The surface this binder covers runs from aromatic side chains on loops and strands, across a glycine-rich loop, to acidic patches at its edges. It belongs to a bacterial class I SAM-dependent methyltransferase, and the 68-residue minibinder meets it mainly with its first two helices. All structures and binding effects here are model predictions, not experimental findings.

Target: MNVAYDQYYQTENYFGEPYPELIQFMQDHPEKGKVLDLGCGQGRDAIALARLGYVVTGIDNSKVGIDQMLEISRAEKLKLEGQVGDIYSFDGFNEFDIILLDSMFHFAKEDREKEIGFLKKIVANIKKGGILICCMQDAEDKVKTFKETIDTEVNPILLVDKAFPYLFEDSESGQQFAIDYRMMVLKI

Starting binder: MNPKSFAYDLIDAVESNPDNAEAAYRLLSRLVAEFEPEDDSPDPAERFLARLGIDTEDSAVRRILAAR

The predicted pose of the binder on its target:
């Protein structure tokens, strides 16, 4: 019986699988263009999107995360590259057809002004007709902040606005709880 | 997804339903063990959150840490 190894394997991809809602949108999207995964971490989303045929660039400040992602990219010969760097200093937004913001913004008190400022920078520099995908907690005040920040800068076309549960399980007790997540896809 | 984002998810789950605090602590402890395995201090979860820049005096954070 490999119960201990089962727990170890589950923690190797600590954040689980990409949201089915994100994968469905990206599968259905007709043009497999260039994607920026901003704050990509270990590459959960970036790897999945590259497997779907996208050309993906992940940027994250964690060298460990980027190295783990790139090992998989090389092993599977994916069109996926990674940059270790300060995400807030990135300025190549206009090179991408799709910019993915999965769990990038929480608008917590300590980070709120910095995150609003960065979101404005992204919107100002994404190419015309580019797609912005935001996955975040479906909390009224956070979604409002995100939408108001965008609407101050541009008049986007809302392509998708979906809520879904993100499930956590405490394996010790079997207790499950969900965080309501929301995916908003905007054409700028 | 990254450790800071995951920690905020746990905090918000507890804000929404305080009964989530014990499960949130266990998930946070697993996160700490994954990213700070050498930390043998008495409050490794609190130190981890502080290093991420998260306000550890937040009421939901205090509830999570108290559910230990």
């Amino acid at each position: 019986m490999n119960v201990a190894y089962d727990q170890y394997y589950q923690t190797e991809n600590y954040f689980g699988e990409p949201y089915p809602e994100l994968i469905q949108f990206m599968q259905d999207h007709p043009e497999k263009g260039k994607v920026l995964d901003l704050g990509c971490g270990q590459g959960r989303d970036a790897i999945a999107l590259a497997r779907l045929g996208y050309v993906v660039t992940g940027i994250d400040n964690s060298k460990v995360g980027i190295d783990q992602m790139l090992e998989i990219s090389r092993a599977e010969k994916l069109k996926l590259e990674g940059q270790v760097g300060d995400i807030y200093s990135f300025d190549g937004f206009n090179e991408f057809d799709i910019i993915l913001l999965d769990s990038m913004f929480h608008f917590a008190k300590e980070d709120r002004e910095k995150e609003i400022g960065f979101l404005k920078k992204i919107v100002a520099n994404i190419k015309k007709g580019g797609i912005l995908i935001c996955c975040m907690q479906d909390a009224e005040d956070k979604v409002k902040t995100f939408k108001e920040t965008i609407d101050t800068e541009v008049n986007p076309i809302l392509l998708v606005d979906k809520a879904f549960p993100y499930l956590f399980e405490d394996s010790e007790s079997g207790q499950q709880f969900a965080i309501d997540y929301r995916m908003m896809v905007l054409k700028i | 997804m990254n450790p800071k984002s995951f920690a905020y998810d746990l905090i918000d789950a507890v804000e929404s339903n305080p009964d989530n605090a014990e499960a949130a602590y266990r998930l946070l402890s697993r996160l700490v063990a994954e990213f700070e395995p050498e930390d043998d201090s008495p409050d490794p979860a609190e130190r981890f959150l502080a290093r991420l820049g998260i306000d550890t005096e937040d009421s939901a954070v205090r509830r999570i840490l108290a559910a230990r």

What does Y8→R do in the binder's first helix? Predicted affinity is higher, and this becomes the working design. The tyrosine lay against target H106 and A108 and hydrogen-bonded to E110 and D111. Arginine still touches H106 and forms a salt bridge with E110, so a positive charge probably suits this acidic loop.

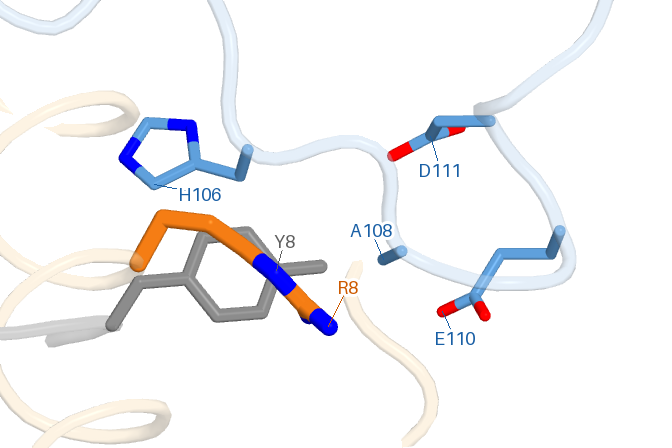
Y8→R beside target H106, A108, E110 and D111, with the old side chain gray, the new one orange and target residues blue. Only one of the repeated predictions is pictured each time, with dashes for its possible hydrogen bonds; the discussion ignores those that don't recur across predictions.

How does A33→G fare in the second helix? The design ranks about the same, so alanine stays. Neither residue makes steady contact with the target.

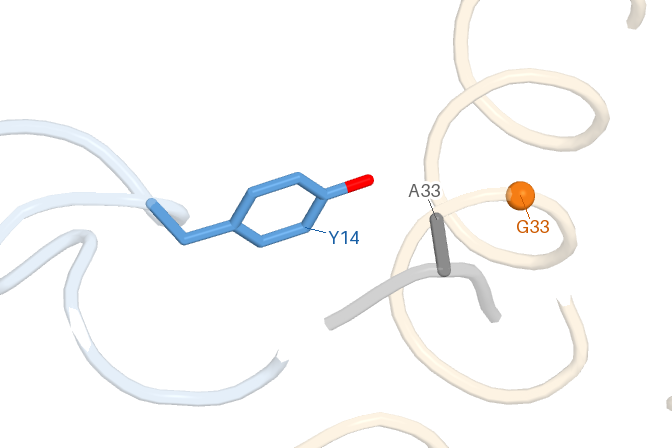
A33→G, shown with target Y14.

What about S5→G and S16Q's shared helix, the first, when S5→G and S16→Q are made together? The pair is predicted to strengthen binding, and both join the working design. Glycine gives up serine's contacts with target S103 but keeps a backbone hydrogen bond to H106. Glutamine grazes target Q137, where serine had no steady partner. These contacts don't explain the gain, and neither change can take sole credit.

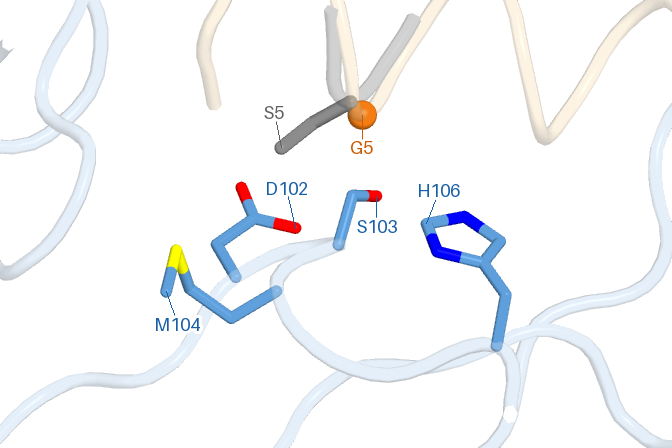
S5→G near target D102, S103, M104 and H106.

What happens with L31→F in the second helix? The design is predicted to bind more weakly, so leucine stays. Leucine rests against both target Y14 and F15, while phenylalanine reaches only F15, and binder F6 loses Y14 too. The larger ring may fit this aromatic pair less well.

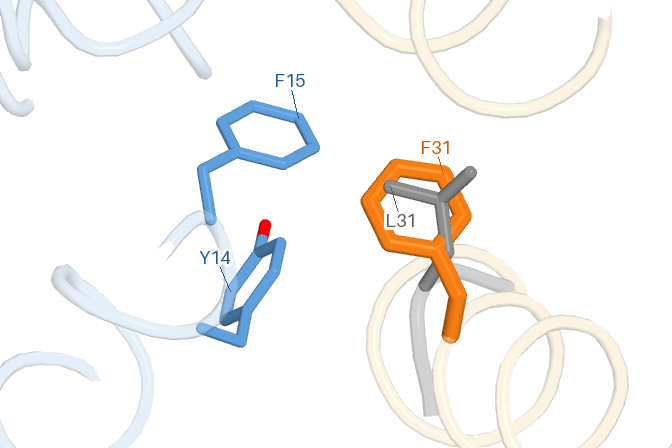
L31→F beside target Y14 and F15.

How do P3→N and D9→I work out in the first helix? Predicted affinity is essentially unchanged, and neither is kept. Position 3 only brushes target F15 either way. Isoleucine trades aspartate's hydrogen bonds to target S103, H106 and Y181 for wider packing against Y166, F168, I179 and Y181, and the gains and losses may cancel.

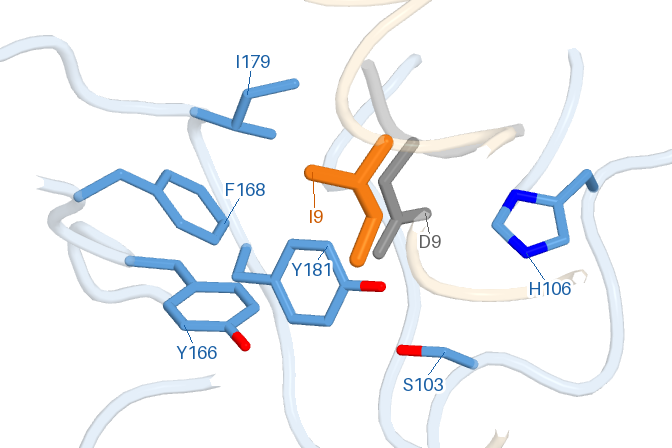
D9→I among target S103, H106, Y166, F168, I179 and Y181.

And E22→A with A23→S, neighbors in the second helix? The ranking holds level, so the working design stands. Alanine loses glutamate's contact with target Q175, while serine sits against target F177 as the old alanine did.

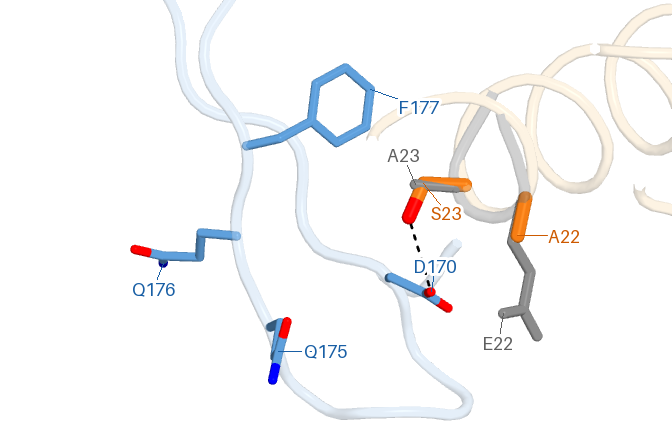
E22→A and A23→S near target D170, Q175 and F177.

What does M1→D do at the binder's N-terminus? Predicted affinity is far lower, and methionine stays. It nestles among target F15, R44, D102, S103 and Y181. Aspartate keeps contact with R44 but brings its negative charge close to target D37, D45 and D102. Repulsion and lost nonpolar packing probably both contribute.

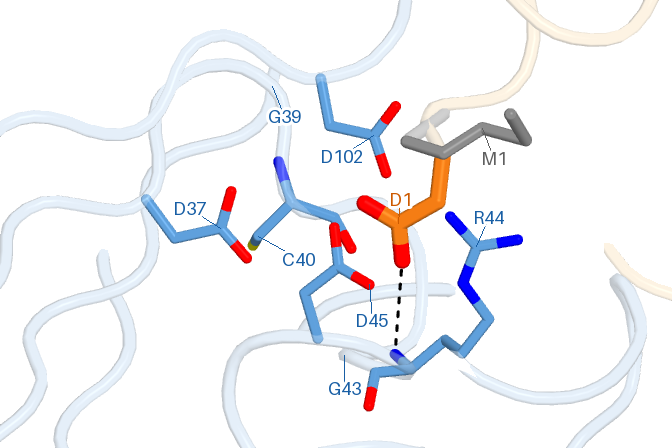
M1→D near target D37, R44, D45 and D102.

How does the binder take D12→S and A23→R, one in each interface helix? It ranks about the same, and both are set aside. Serine replaces a salt bridge to target K142 with hydrogen bonds to K142 and Q137, which may compensate. Arginine leans on target F177, as alanine did.

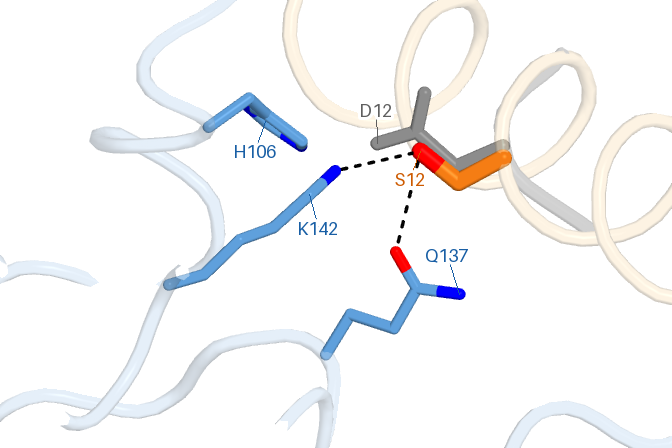
D12→S beside target H106, Q137 and K142.

What about N2→S in the N-terminal loop? Predicted binding hardly moves, so asparagine stays. Serine loses the hydrogen bond to target D60 but preserves the packing and backbone hydrogen bond with G39, suggesting that G39 is the more important partner.

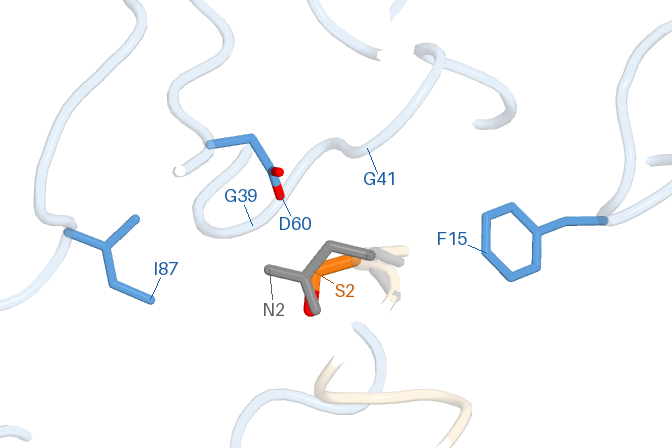
N2→S near target G39, G41 and D60.

What comes of R26→N in the second helix, with I54→M in a later loop? This is an equally good predicted binder, and the working design stands. Asparagine lets go of target S173 but retains arginine's contact with D170 and its hydrogen bond to Q175. Either residue at 54 merely skims target E110.

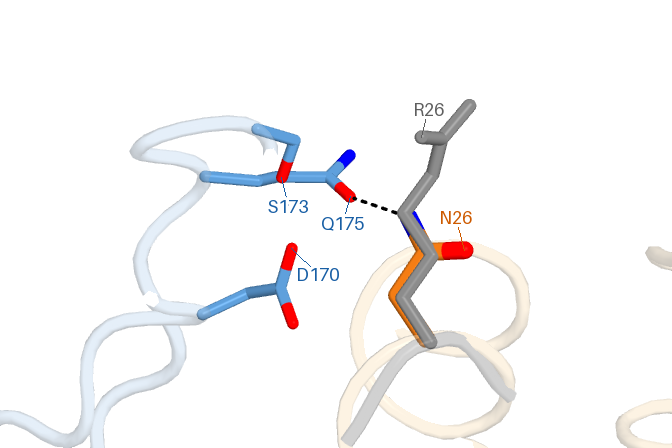
R26→N beside target D170, S173 and Q175.

How do E22→F and L31→I fare in the second helix? The ranking is about even, and neither is adopted. Phenylalanine touches target Q175, as glutamate did. Isoleucine, unlike the ring tried at 31, contacts both target Y14 and F15, which suggests that a branched aliphatic side chain fits here.

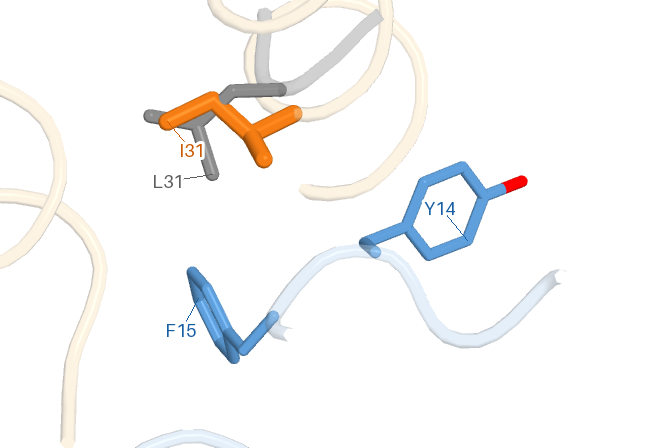
L31→I against target Y14 and F15.

What about P3→V in the first helix, with G53→N in a loop? Predicted affinity stays much the same, so neither is carried forward. Both positions remain peripheral, with valine grazing target F15 and asparagine grazing target E110 and D111.

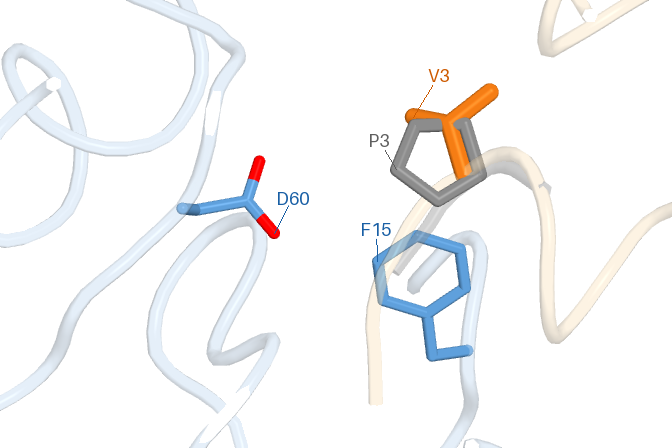
P3→V near target F15 and D60.

What does F35→P do in the second helix? It is predicted to weaken binding, so phenylalanine stays. The ring lies against target F15, Q42, S62 and V64, whereas proline has no steady partner, and binder E34 loses its hydrogen bond to target Q42. Lost packing is the likely cause, and proline may also strain the helix.

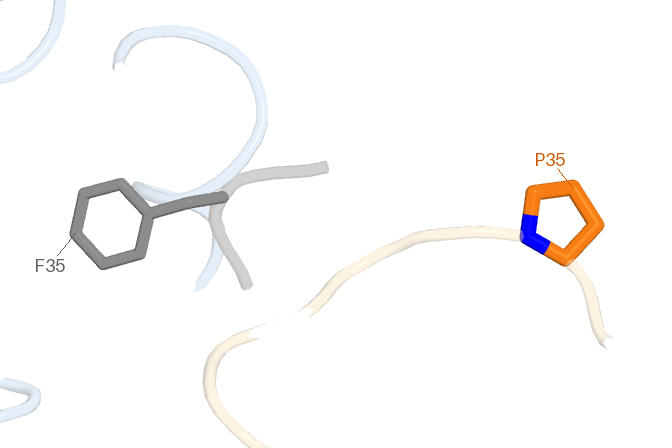
F35→P, with the old binder laid onto the new pose and no target residue close enough to draw.

How does D9→N turn out in the first helix? The design is predicted to bind more tightly and becomes the working design. Asparagine drops aspartate's hydrogen bond to target S103, keeps those to H106 and Y181, and extends its packing to Y166, F168 and I179. Isoleucine offered that packing without the hydrogen bonds, so this site seems to favor a neutral side chain that supplies both.

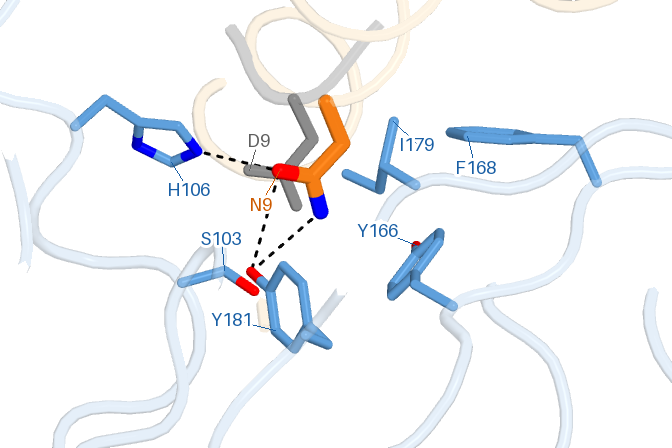
D9→N among target S103, H106, Y166, F168, I179 and Y181.

What happens with N2→W in the N-terminal loop? This is a poorer predicted binder, so asparagine remains. Tryptophan gains contacts with target Y14, F15, G41, Q42 and S62 but loses the backbone hydrogen bond to G39 that asparagine and serine both make. Binder M1 also leaves target F15, S103 and Y166 for I87 and Y88. The bulky ring probably pushes the terminus out of its seat.

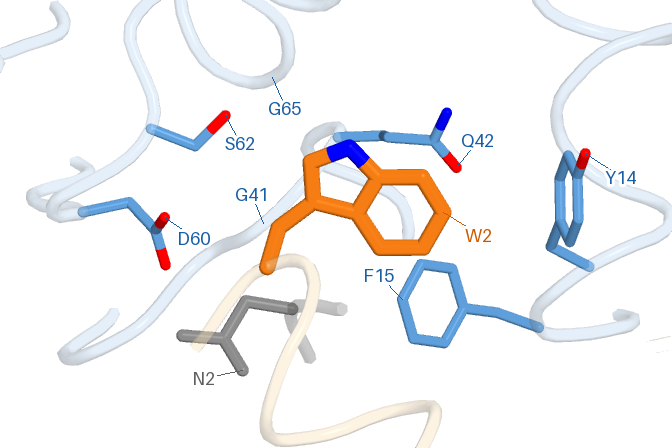
N2→W near target Y14, F15, G41, Q42, D60 and S62.

How do R8→Y and R26→F fare together, one in each interface helix? The design ranks worse, and both arginines stay. In the current working design, R8 forms salt bridges with target E110 and D111, and R26 with target D170 and E172. All of these vanish as the binder shifts, leaving tyrosine on target H106 and phenylalanine on F177. The loss at 8 agrees with the earlier result there, but the two effects can't be separated.

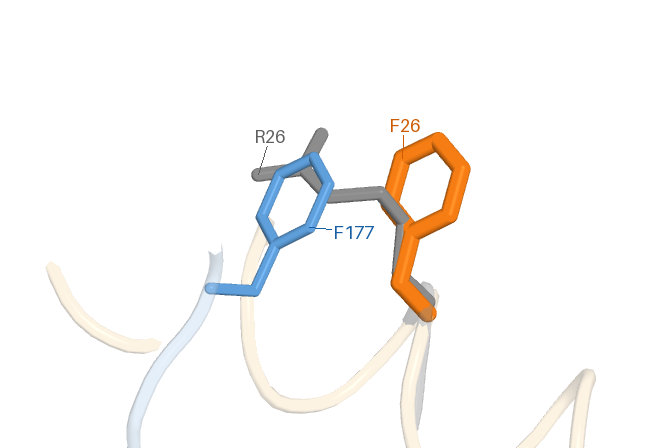
R26→F beside target F177, with the old binder laid onto the new pose.

What about R26→M on its own? Predicted affinity is lower, and arginine is retained. Its salt bridges to target D170 and E172 give way to glancing contact with D170 and S173. Since asparagine was tolerated here in an earlier paired change, this patch may need a polar partner more than a positive charge as such.

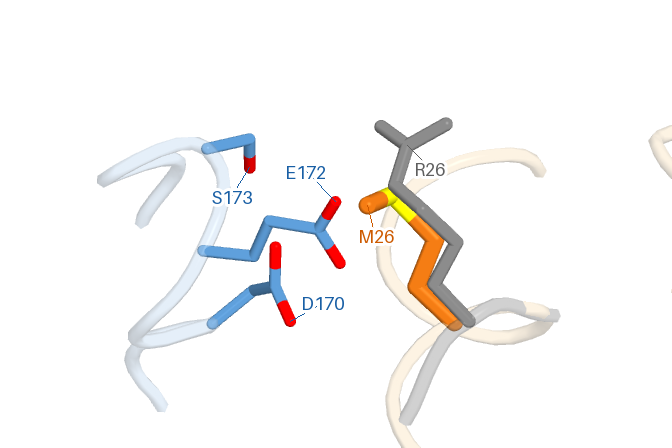
R26→M near target D170, E172 and S173.

The best design overall carries S5→G, Y8→R, D9→N and S16→Q. It ranks far better than the start, and its interface is predicted with confidence.

Final binder: MNPKGFARNLIDAVEQNPDNAEAAYRLLSRLVAEFEPEDDSPDPAERFLARLGIDTEDSAVRRILAAR

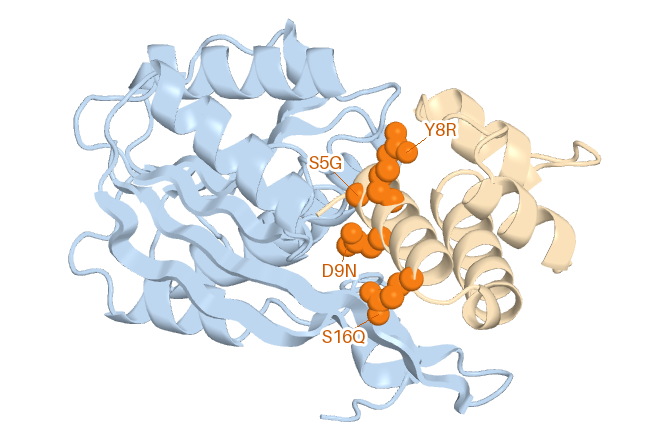
The final complex, with the target pale blue, the binder pale orange and side chains that differ from the start as orange spheres.

So what does this target want? At the binder's N-terminus, the predictions favor methionine at 1 and a small polar residue at 2 whose backbone can pair with target G39. In the first helix, they favor arginine at 8 for target E110 and D111, and asparagine at 9 to hydrogen-bond and pack around target H106 and Y181. Glycine at 5 and glutamine at 16 are supported only as a pair. In the second helix, they favor arginine or another polar residue at 26 near target D170, leucine or isoleucine at 31 against target Y14 and F15, and phenylalanine at 35. Binder positions 3, 22, 23, 33, 53 and 54 appear tolerant of the changes tried.

The predictions argue most strongly against a negative charge at binder position 1. They also disfavor bulky rings at 2 and 31, nonpolar side chains at 26, and proline at 35.